# Design review: an antibody Fv against a Burkholderiales ferredoxin

Target, ferredoxin from Burkholderiales: MYVILTSKPGQFRTEPVEGLRPLESFDYLFFGRCKARFVIAELEAECKVPVIDETPPEVVNHVPTKFLEKFETVALAREALRQLVREGDADVALVRT

Starting Fv (each chain numbered sequentially, with heavy residues marked H:, light residues L: and target residues unprefixed): VH: EVKLHQSGAELVNPGASVKISCKAPGYSLSINFIEWVKQRPGHGLEWIGEIFPQYGYTNYNEKFKDKATFTADTSSNTAYMQLSSLTSDDSAVYYCAKKDFGYWGQGTTVTVSS VL: DIELTQSPSSMYASLGERVTITCKASQDIKNFLNWFQQKPGKSPKTLIYHATKLLDGVPSRFSGSGSGQDYSLIISSLEFEDMGIYYCLQDDTLPYTFGGGTKLELK

All structures and changes in binding described here were predicted by computation, and none was confirmed by measurement.

## L:Y49W + L:L55M

Upon L:Y49W + L:L55M, the complex was predicted to form more readily. The framework residue L:Tyr49 had lain against target Phe30, Phe31 and Arg86 and hydrogen-bonded to Asp89, whereas tryptophan rested on Phe30 and Val92. In CDR-L2, L:Met55 gave up the leucine's contact with Arg86, which formed a salt bridge with L:Asp56. That pairing may have helped, but neither substitution was tested alone. This candidate became the running best.

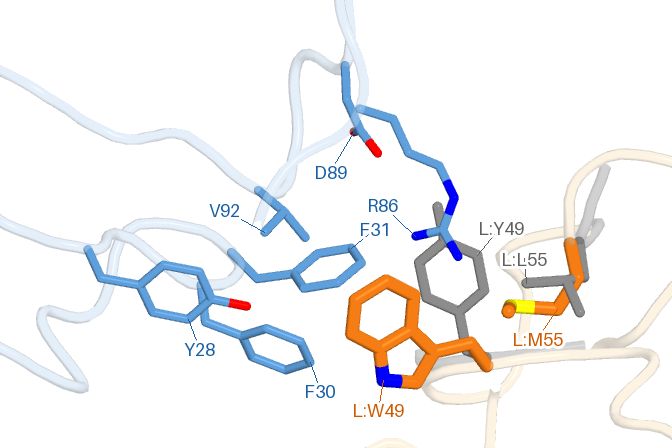
L:Y49W + L:L55M near target Phe30, Phe31, Arg86, Asp89 and Val92, with old side chains in gray, new ones in orange and target residues in blue. The close-ups each come from a single predicted structure, whose polar contacts are dashed; a bond that most other predictions lack is treated as absent in the text.

## H:F33Y + H:Y57T

The binder was changed by H:F33Y + H:Y57T, with no net effect on predicted binding. In CDR-H1, H:Tyr33 kept the phenylalanine's contact with target Lys8 and replaced packing on Gln11 with a hydrogen bond. In CDR-H2, H:Tyr57 had covered Gln11 and Phe12, while threonine only grazed Phe12. New backbone hydrogen bonds from CDR-H1 to Thr6 and Glu69 may have offset the losses, which included the bond from H:Gln54 to Thr6. Neither substitution was kept.

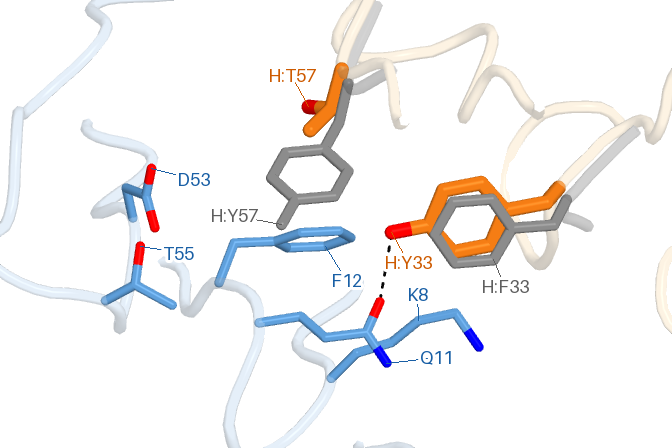
H:F33Y + H:Y57T beside target Lys8, Gln11 and Phe12.

## H:G26P + L:H50F

H:G26P + L:H50F amounted to a predicted setback. In CDR-L2, L:Phe50 met target Phe30 and Phe31 just as histidine had. Position H:26 made little contact as either glycine or proline, but H:Tyr27 moved from Gln83 to Glu69 and Phe71, and H:Ser28 lost its hydrogen bond to Glu69. Proline's restricted backbone may have reshaped CDR-H1 unfavorably, although a cost from losing the polar histidine could not be excluded. The running best stood.

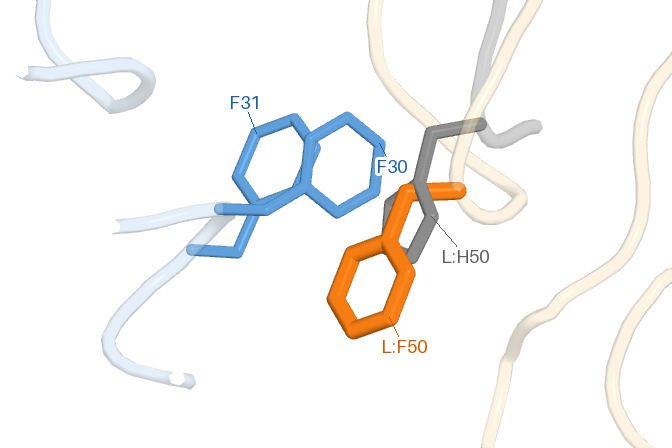
L:H50F beside target Phe30 and Phe31.

## H:Y27L + H:Y57Q

Modelled binding strength for H:Y27L + H:Y57Q seemed lower than for the running best. Leucine at H:27, in CDR-H1, preserved the tyrosine's contact with target Gln83. H:Gln57 still reached Phe12 but no longer Gln11. Two aromatic surfaces were gone, yet the contacts explained the result poorly, since the earlier H:Thr57 candidate had lost more contact there without a net penalty. The pair was dropped.

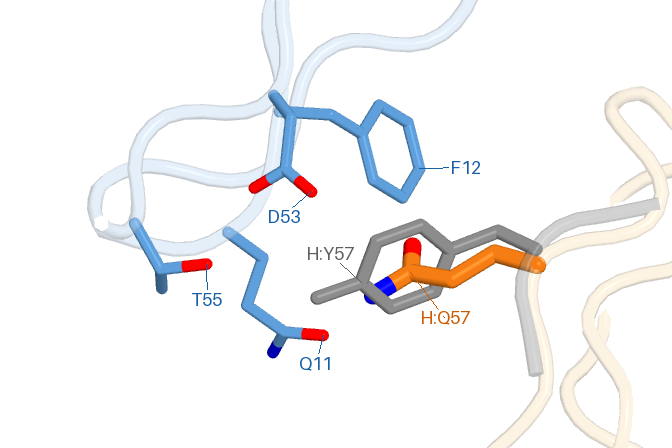
H:Y57Q with target Gln11, Phe12 and Asp53.

## H:S30Y + L:D56A

The H:S30Y + L:D56A candidate showed a loss of predicted affinity. In CDR-H1, the small H:Ser30 had hydrogen-bonded to target Glu69, and tyrosine merely leaned against it. In CDR-L2, L:Ala56 touched Asp89 but could not replace the aspartate's salt bridge to Arg86. The binder also shifted on the target. Removing a polar link from each chain was a plausible cause, and both original residues stayed.

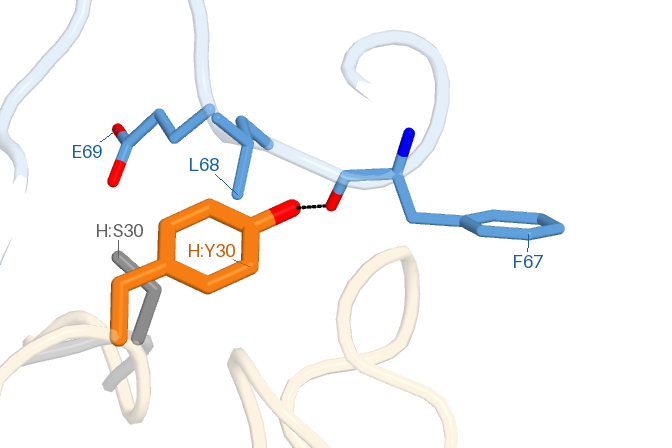
H:S30Y next to target Phe67, Leu68 and Glu69.

## H:F33N + L:H50L

With H:F33N + L:H50L in place, computed binding was far weaker than for the running best. H:Phe33 had packed against target Lys8 and Gln11, but the shorter, polar asparagine scarcely reached Lys8. L:Leu50 held Phe31 and let go of Phe30, as did L:Phe32. Thinner packing in two regions at once probably accounted for the large drop. The candidate was set aside.

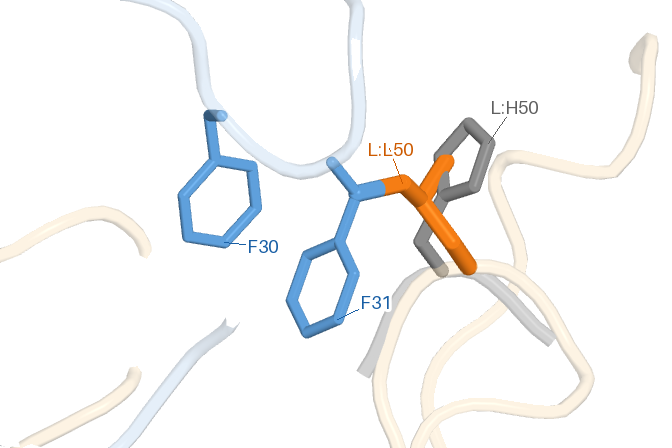
L:H50L near target Phe30 and Phe31, with the old binder laid onto the new pose.

## H:F33A + L:H50K

Upon H:F33A + L:H50K, the complex was expected to form much less readily. Alanine at H:33 lost both target Lys8 and Gln11. L:Lys50 kept Phe30, exchanged Phe31 for Val92 and gained a salt bridge to Asp89. Together with the preceding candidate, this suggested a need for bulk at H:33, a ring at L:50, or both, which a new charge pair could not make up for. Neither substitution was carried forward.

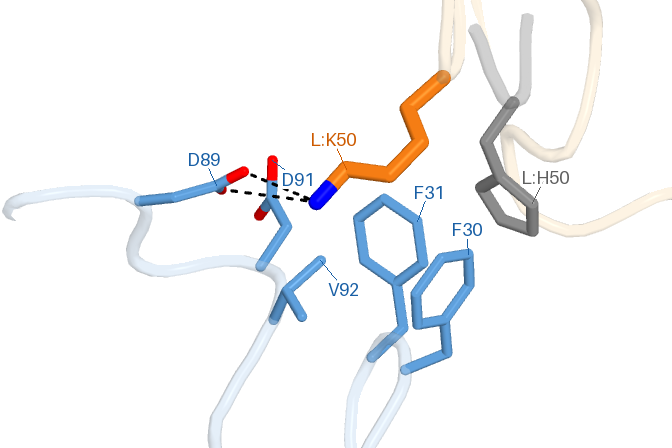
L:H50K among target Phe30, Phe31, Asp89 and Val92.

## H:Y27Q + H:F52Y

Changing the binder by H:Y27Q + H:F52Y left predicted binding about the same. H:Gln27 retained little of the tyrosine's contact with target Gln83. In CDR-H2, H:Tyr52 preserved the ring's packing against Thr6, Lys8 and Phe12 and added a hydrogen bond to Thr6. H:Gln54 lost its own bond to Thr6, so the threonine may simply have changed partners. The running best was unchanged.

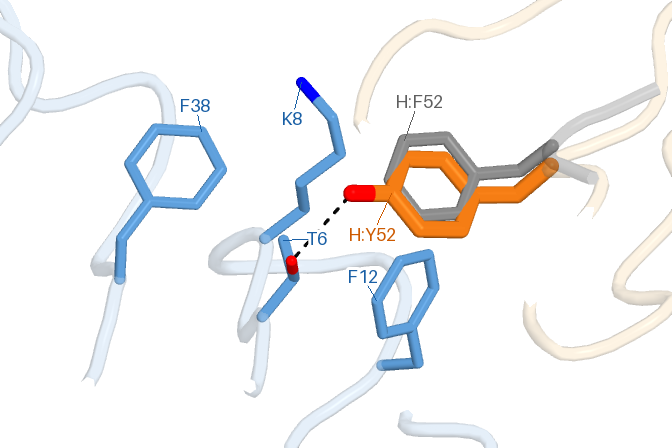
H:F52Y with target Thr6, Lys8 and Phe12.

## H:I31L + L:K53R

H:I31L + L:K53R was a predicted improvement. In CDR-H1, H:Leu31 kept the isoleucine's contacts with target Ile4 and Leu84 and reached Phe38 in place of Leu81. In CDR-L2, L:Arg53, like lysine, lay against Phe31 and formed salt bridges with Asp89 and Asp91, though it came close to the positively charged Arg86. Elsewhere, H:Tyr57 gained a hydrogen bond to the Gln11 backbone and H:Ser30 lost its bond to Glu69.

Leucine's branching may have fitted the hydrophobic patch better, or arginine's broad charged group may have served the two aspartates better. Both were carried into the new running best.

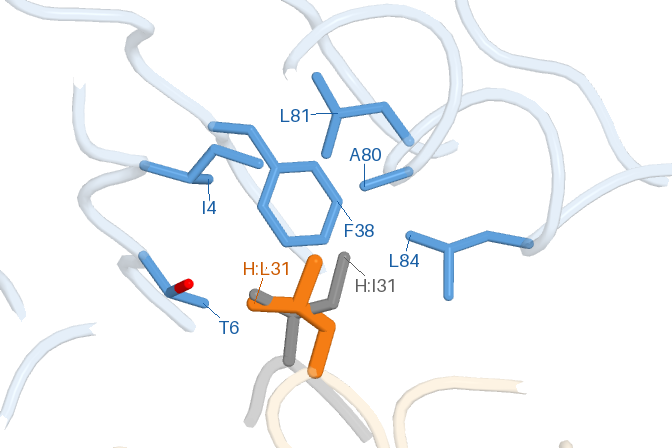
H:I31L among target Ile4, Phe38, Leu81 and Leu84.

## H:F52H + H:Y57W

Predicted binding strength for H:F52H + H:Y57W appeared far lower than for the running best. The smaller, more polar H:His52 kept target Thr6 and Phe12 but lost Lys8. H:Trp57 lay against Phe12 and Asp53, giving up the tyrosine's packing on Gln11 and its hydrogen bond to that residue's backbone. Altering two rings around Phe12 together may have spoiled the fit of CDR-H2. The pair was discarded.

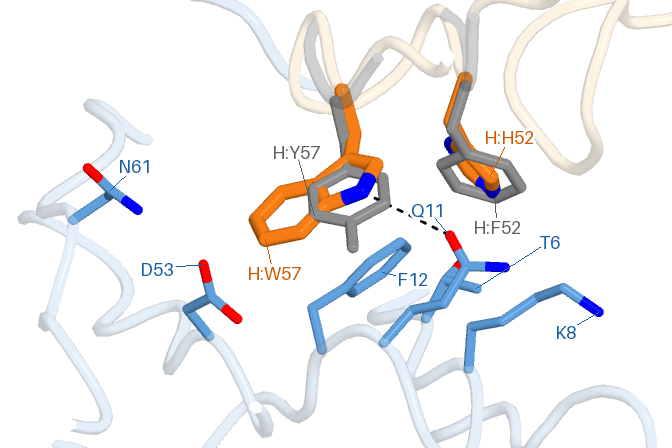
H:F52H + H:Y57W around target Thr6, Lys8, Gln11, Phe12 and Asp53.

## H:G26N + H:Y57H

The H:G26N + H:Y57H candidate reached parity in predicted affinity. Neither glycine nor asparagine at H:26 engaged the target steadily. H:His57 stayed on target Phe12 but lost the tyrosine's interactions with Gln11, and H:Ser28 lost its bond to Glu69. Those links appeared dispensable here, which suggested that losing Gln11 alone did not explain the preceding drop. The running best was retained.

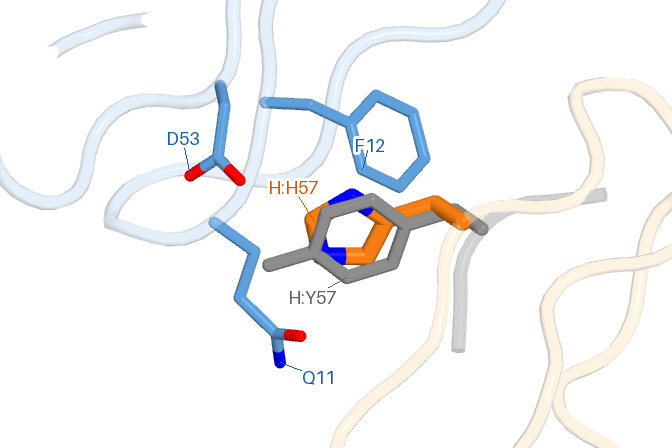
H:Y57H beside target Gln11, Phe12 and Asp53.

## H:G26Q + H:Y55S

With H:G26Q + H:Y55S in place, modelled binding was much weaker than for the running best. Position H:26 again stayed clear of the target. In CDR-H2, H:Tyr55 had nestled among target Thr6, Phe12, Thr14, Val51 and Val63 while hydrogen-bonding to the Thr6 backbone. Serine, despite its hydroxyl, kept only the Phe12 contact. Vacating this largely nonpolar site was the likeliest cause, though the salt bridge from L:Asp56 to Arg86 also disappeared. The candidate was not kept.

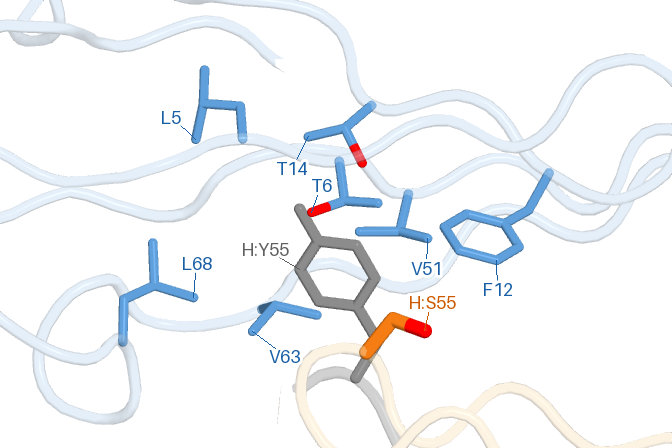
H:Y55S among target Thr6, Phe12, Thr14, Val51 and Val63.

## H:N32T + L:W49Y

Upon H:N32T + L:W49Y, the complex was predicted to form about as readily as before. In CDR-H1, H:Asn32 had only brushed target Leu84, and threonine made no lasting contact. The restored L:Tyr49 kept Phe30 and Phe31, exchanging Val92 for contact with Arg86 and a hydrogen bond to Asp89. Arg86 lost both its salt bridge to L:Asp56 and its proximity to the like-charged L:Arg53, so gains and losses may have cancelled. The running best kept H:Asn32 and L:Trp49.

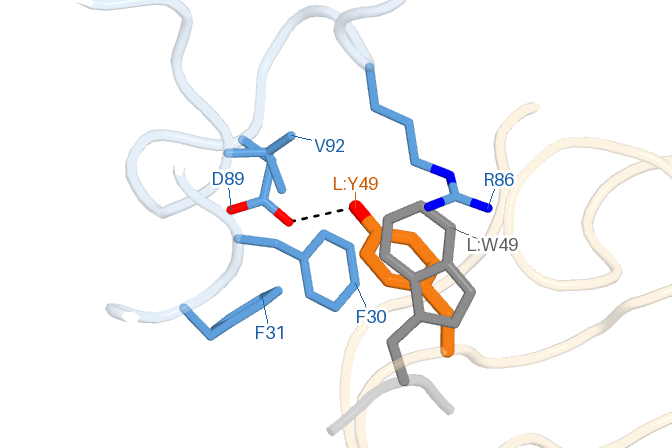
L:W49Y with target Phe30, Phe31, Arg86, Asp89 and Val92.

## H:Y27N + H:Y55K

The binder was changed by H:Y27N + H:Y55K, and severe impairment of predicted binding followed. The complex could not be modelled reliably, so no new contacts could be assigned. H:Tyr27 had made no stable contact in the running best, which cast suspicion on H:55. Lysine there would have put a flexible, charged side chain where a ring had met target Phe12, Val51 and Val63. Both tyrosines stayed.

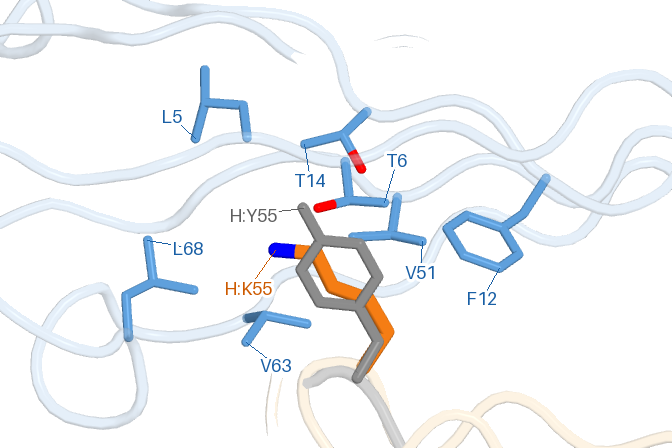
H:Y55K with target Thr6, Phe12, Val51 and Val63.

## H:D100R + L:R53M

H:D100R + L:R53M was computed to be a setback. In CDR-H3, H:Asp100 had touched target Phe30 and formed a salt bridge with Lys35, whereas arginine reversed the charge and hardly met Phe30. L:Met53 preserved packing on Phe31 but could not pair with Asp89 or Asp91. The bridge from L:Asp92 to Arg33 vanished as well. Poorer charge complementarity was the probable explanation, and the pair was dropped.

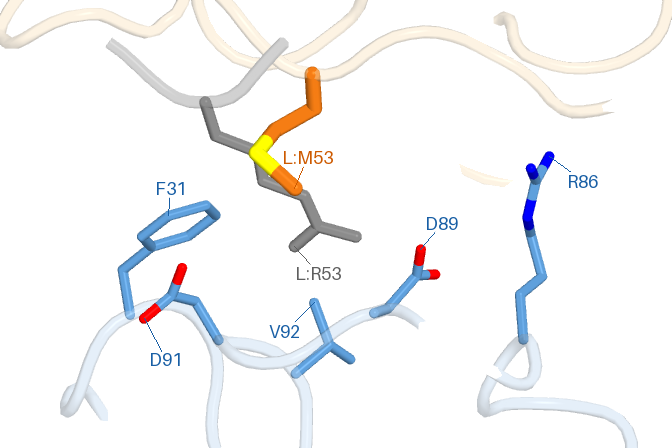
L:R53M near target Phe31, Arg86, Asp89 and Asp91.

## H:F52D + L:K30Y

The H:F52D + L:K30Y candidate lost predicted affinity. H:Asp52 formed a salt bridge with target Lys8 and still touched Phe12, but the ring's contact with Thr6 was gone, as were the hydrogen bonds from H:Gln54 to Thr6 and the Ile4 backbone. In CDR-L1, L:Tyr30 removed a positive charge close to Arg33 while making little contact itself. Better charge matching apparently did not repay the disturbance of CDR-H2. The running best stood.

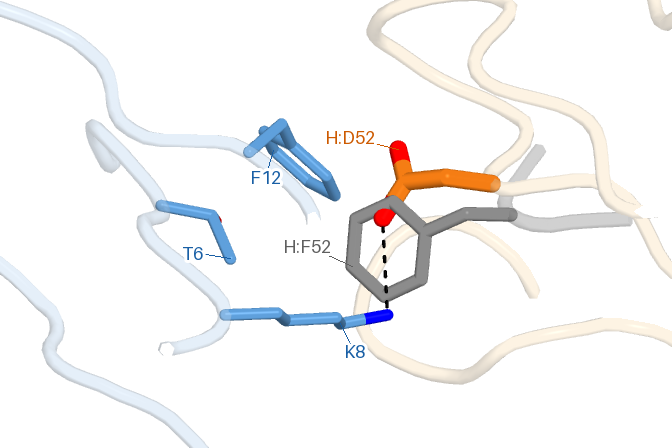
H:F52D beside target Thr6, Lys8 and Phe12.

## H:F33M + L:W49Y

With H:F33M + L:W49Y in place, predicted binding was stronger than for the running best. H:Met33 stayed against target Lys8 and released Gln11. L:Tyr49 left Val92, packed against Phe30, Phe31, Arg86 and Asp89, and hydrogen-bonded to Asp89. Arg86 again parted from L:Arg53 and L:Asp56. H:Ser30 regained its bond to Glu69, and H:Lys99 in CDR-H3 engaged Leu84 and the Gln83 backbone.

Because L:W49Y had been neutral alongside H:N32T, the flexible methionine plausibly contributed, although no candidate isolated it. Both substitutions were kept.

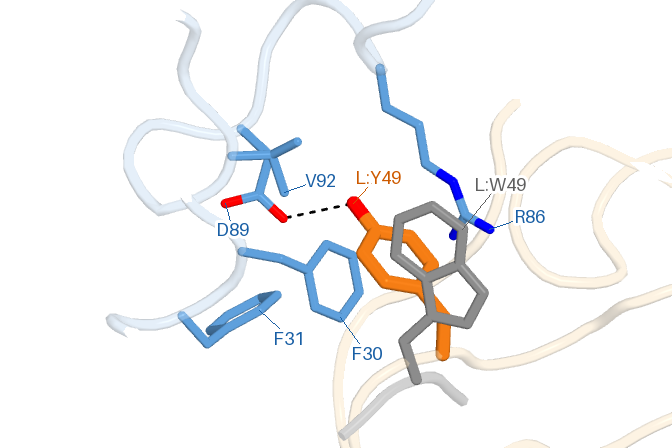
L:W49Y among target Phe30, Phe31, Arg86, Asp89 and Val92.

## The resulting design

The best design overall carried H:I31L + H:F33M + L:K53R + L:L55M, with L:49 back at its original tyrosine. Its predicted binding was far better than that of the starting Fv.

Final sequences: VH: EVKLHQSGAELVNPGASVKISCKAPGYSLSLNMIEWVKQRPGHGLEWIGEIFPQYGYTNYNEKFKDKATFTADTSSNTAYMQLSSLTSDDSAVYYCAKKDFGYWGQGTTVTVSS VL: DIELTQSPSSMYASLGERVTITCKASQDIKNFLNWFQQKPGKSPKTLIYHATRLMDGVPSRFSGSGSGQDYSLIISSLEFEDMGIYYCLQDDTLPYTFGGGTKLELK

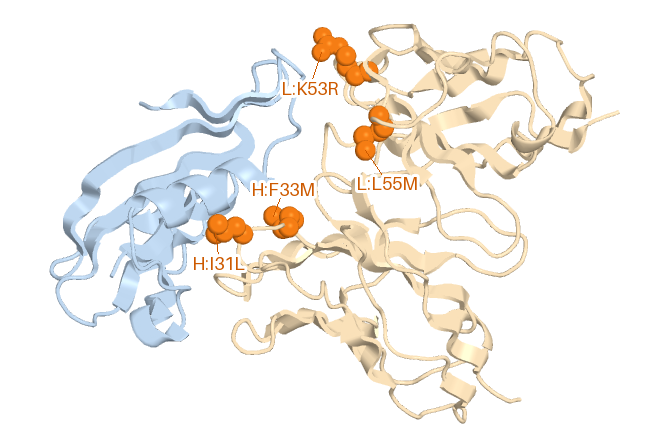
The whole final complex, with the target in pale blue, the binder in pale orange and side chains that differ from the start as orange spheres.

## What this target wants from a binder

Substitutions always came in pairs, so preferences at single positions remained inferences. The predictions most clearly favored an aromatic CDR-H2 around target Thr6 and Phe12. H:Tyr55 supplied both nonpolar packing and a bond to the target backbone, H:52 accepted phenylalanine or tyrosine, and H:Gln54 added hydrogen bonds. H:57 was less clear-cut: threonine and histidine appeared in neutral candidates, glutamine and tryptophan in poorer ones.

In CDR-H1, the predictions favored a sizeable side chain at H:33 against Lys8, with methionine showing that a ring was unnecessary. They also favored an aliphatic residue at H:31 against Ile4 and Leu84, and retained small hydrogen-bonding residues at H:28 and H:30 beside Glu69.

Around target Phe30 and Phe31, the favored arrangement was a set of rings at L:32, L:49 and L:50, bordered by complementary charges. These were a basic residue at L:53 for Asp89 and Asp91, H:Asp100 for Lys35, and L:Asp92 for Arg33.

The predictions argued against serine or lysine at H:55, histidine or aspartate at H:52, and shrinking H:33 while replacing L:His50. Proline at H:26, bulk at H:30 and removal of the charge pairs at H:100 and L:53 also accompanied losses. Neither a new salt bridge to Lys8 nor one to Asp89 rescued a candidate that had given up aromatic packing.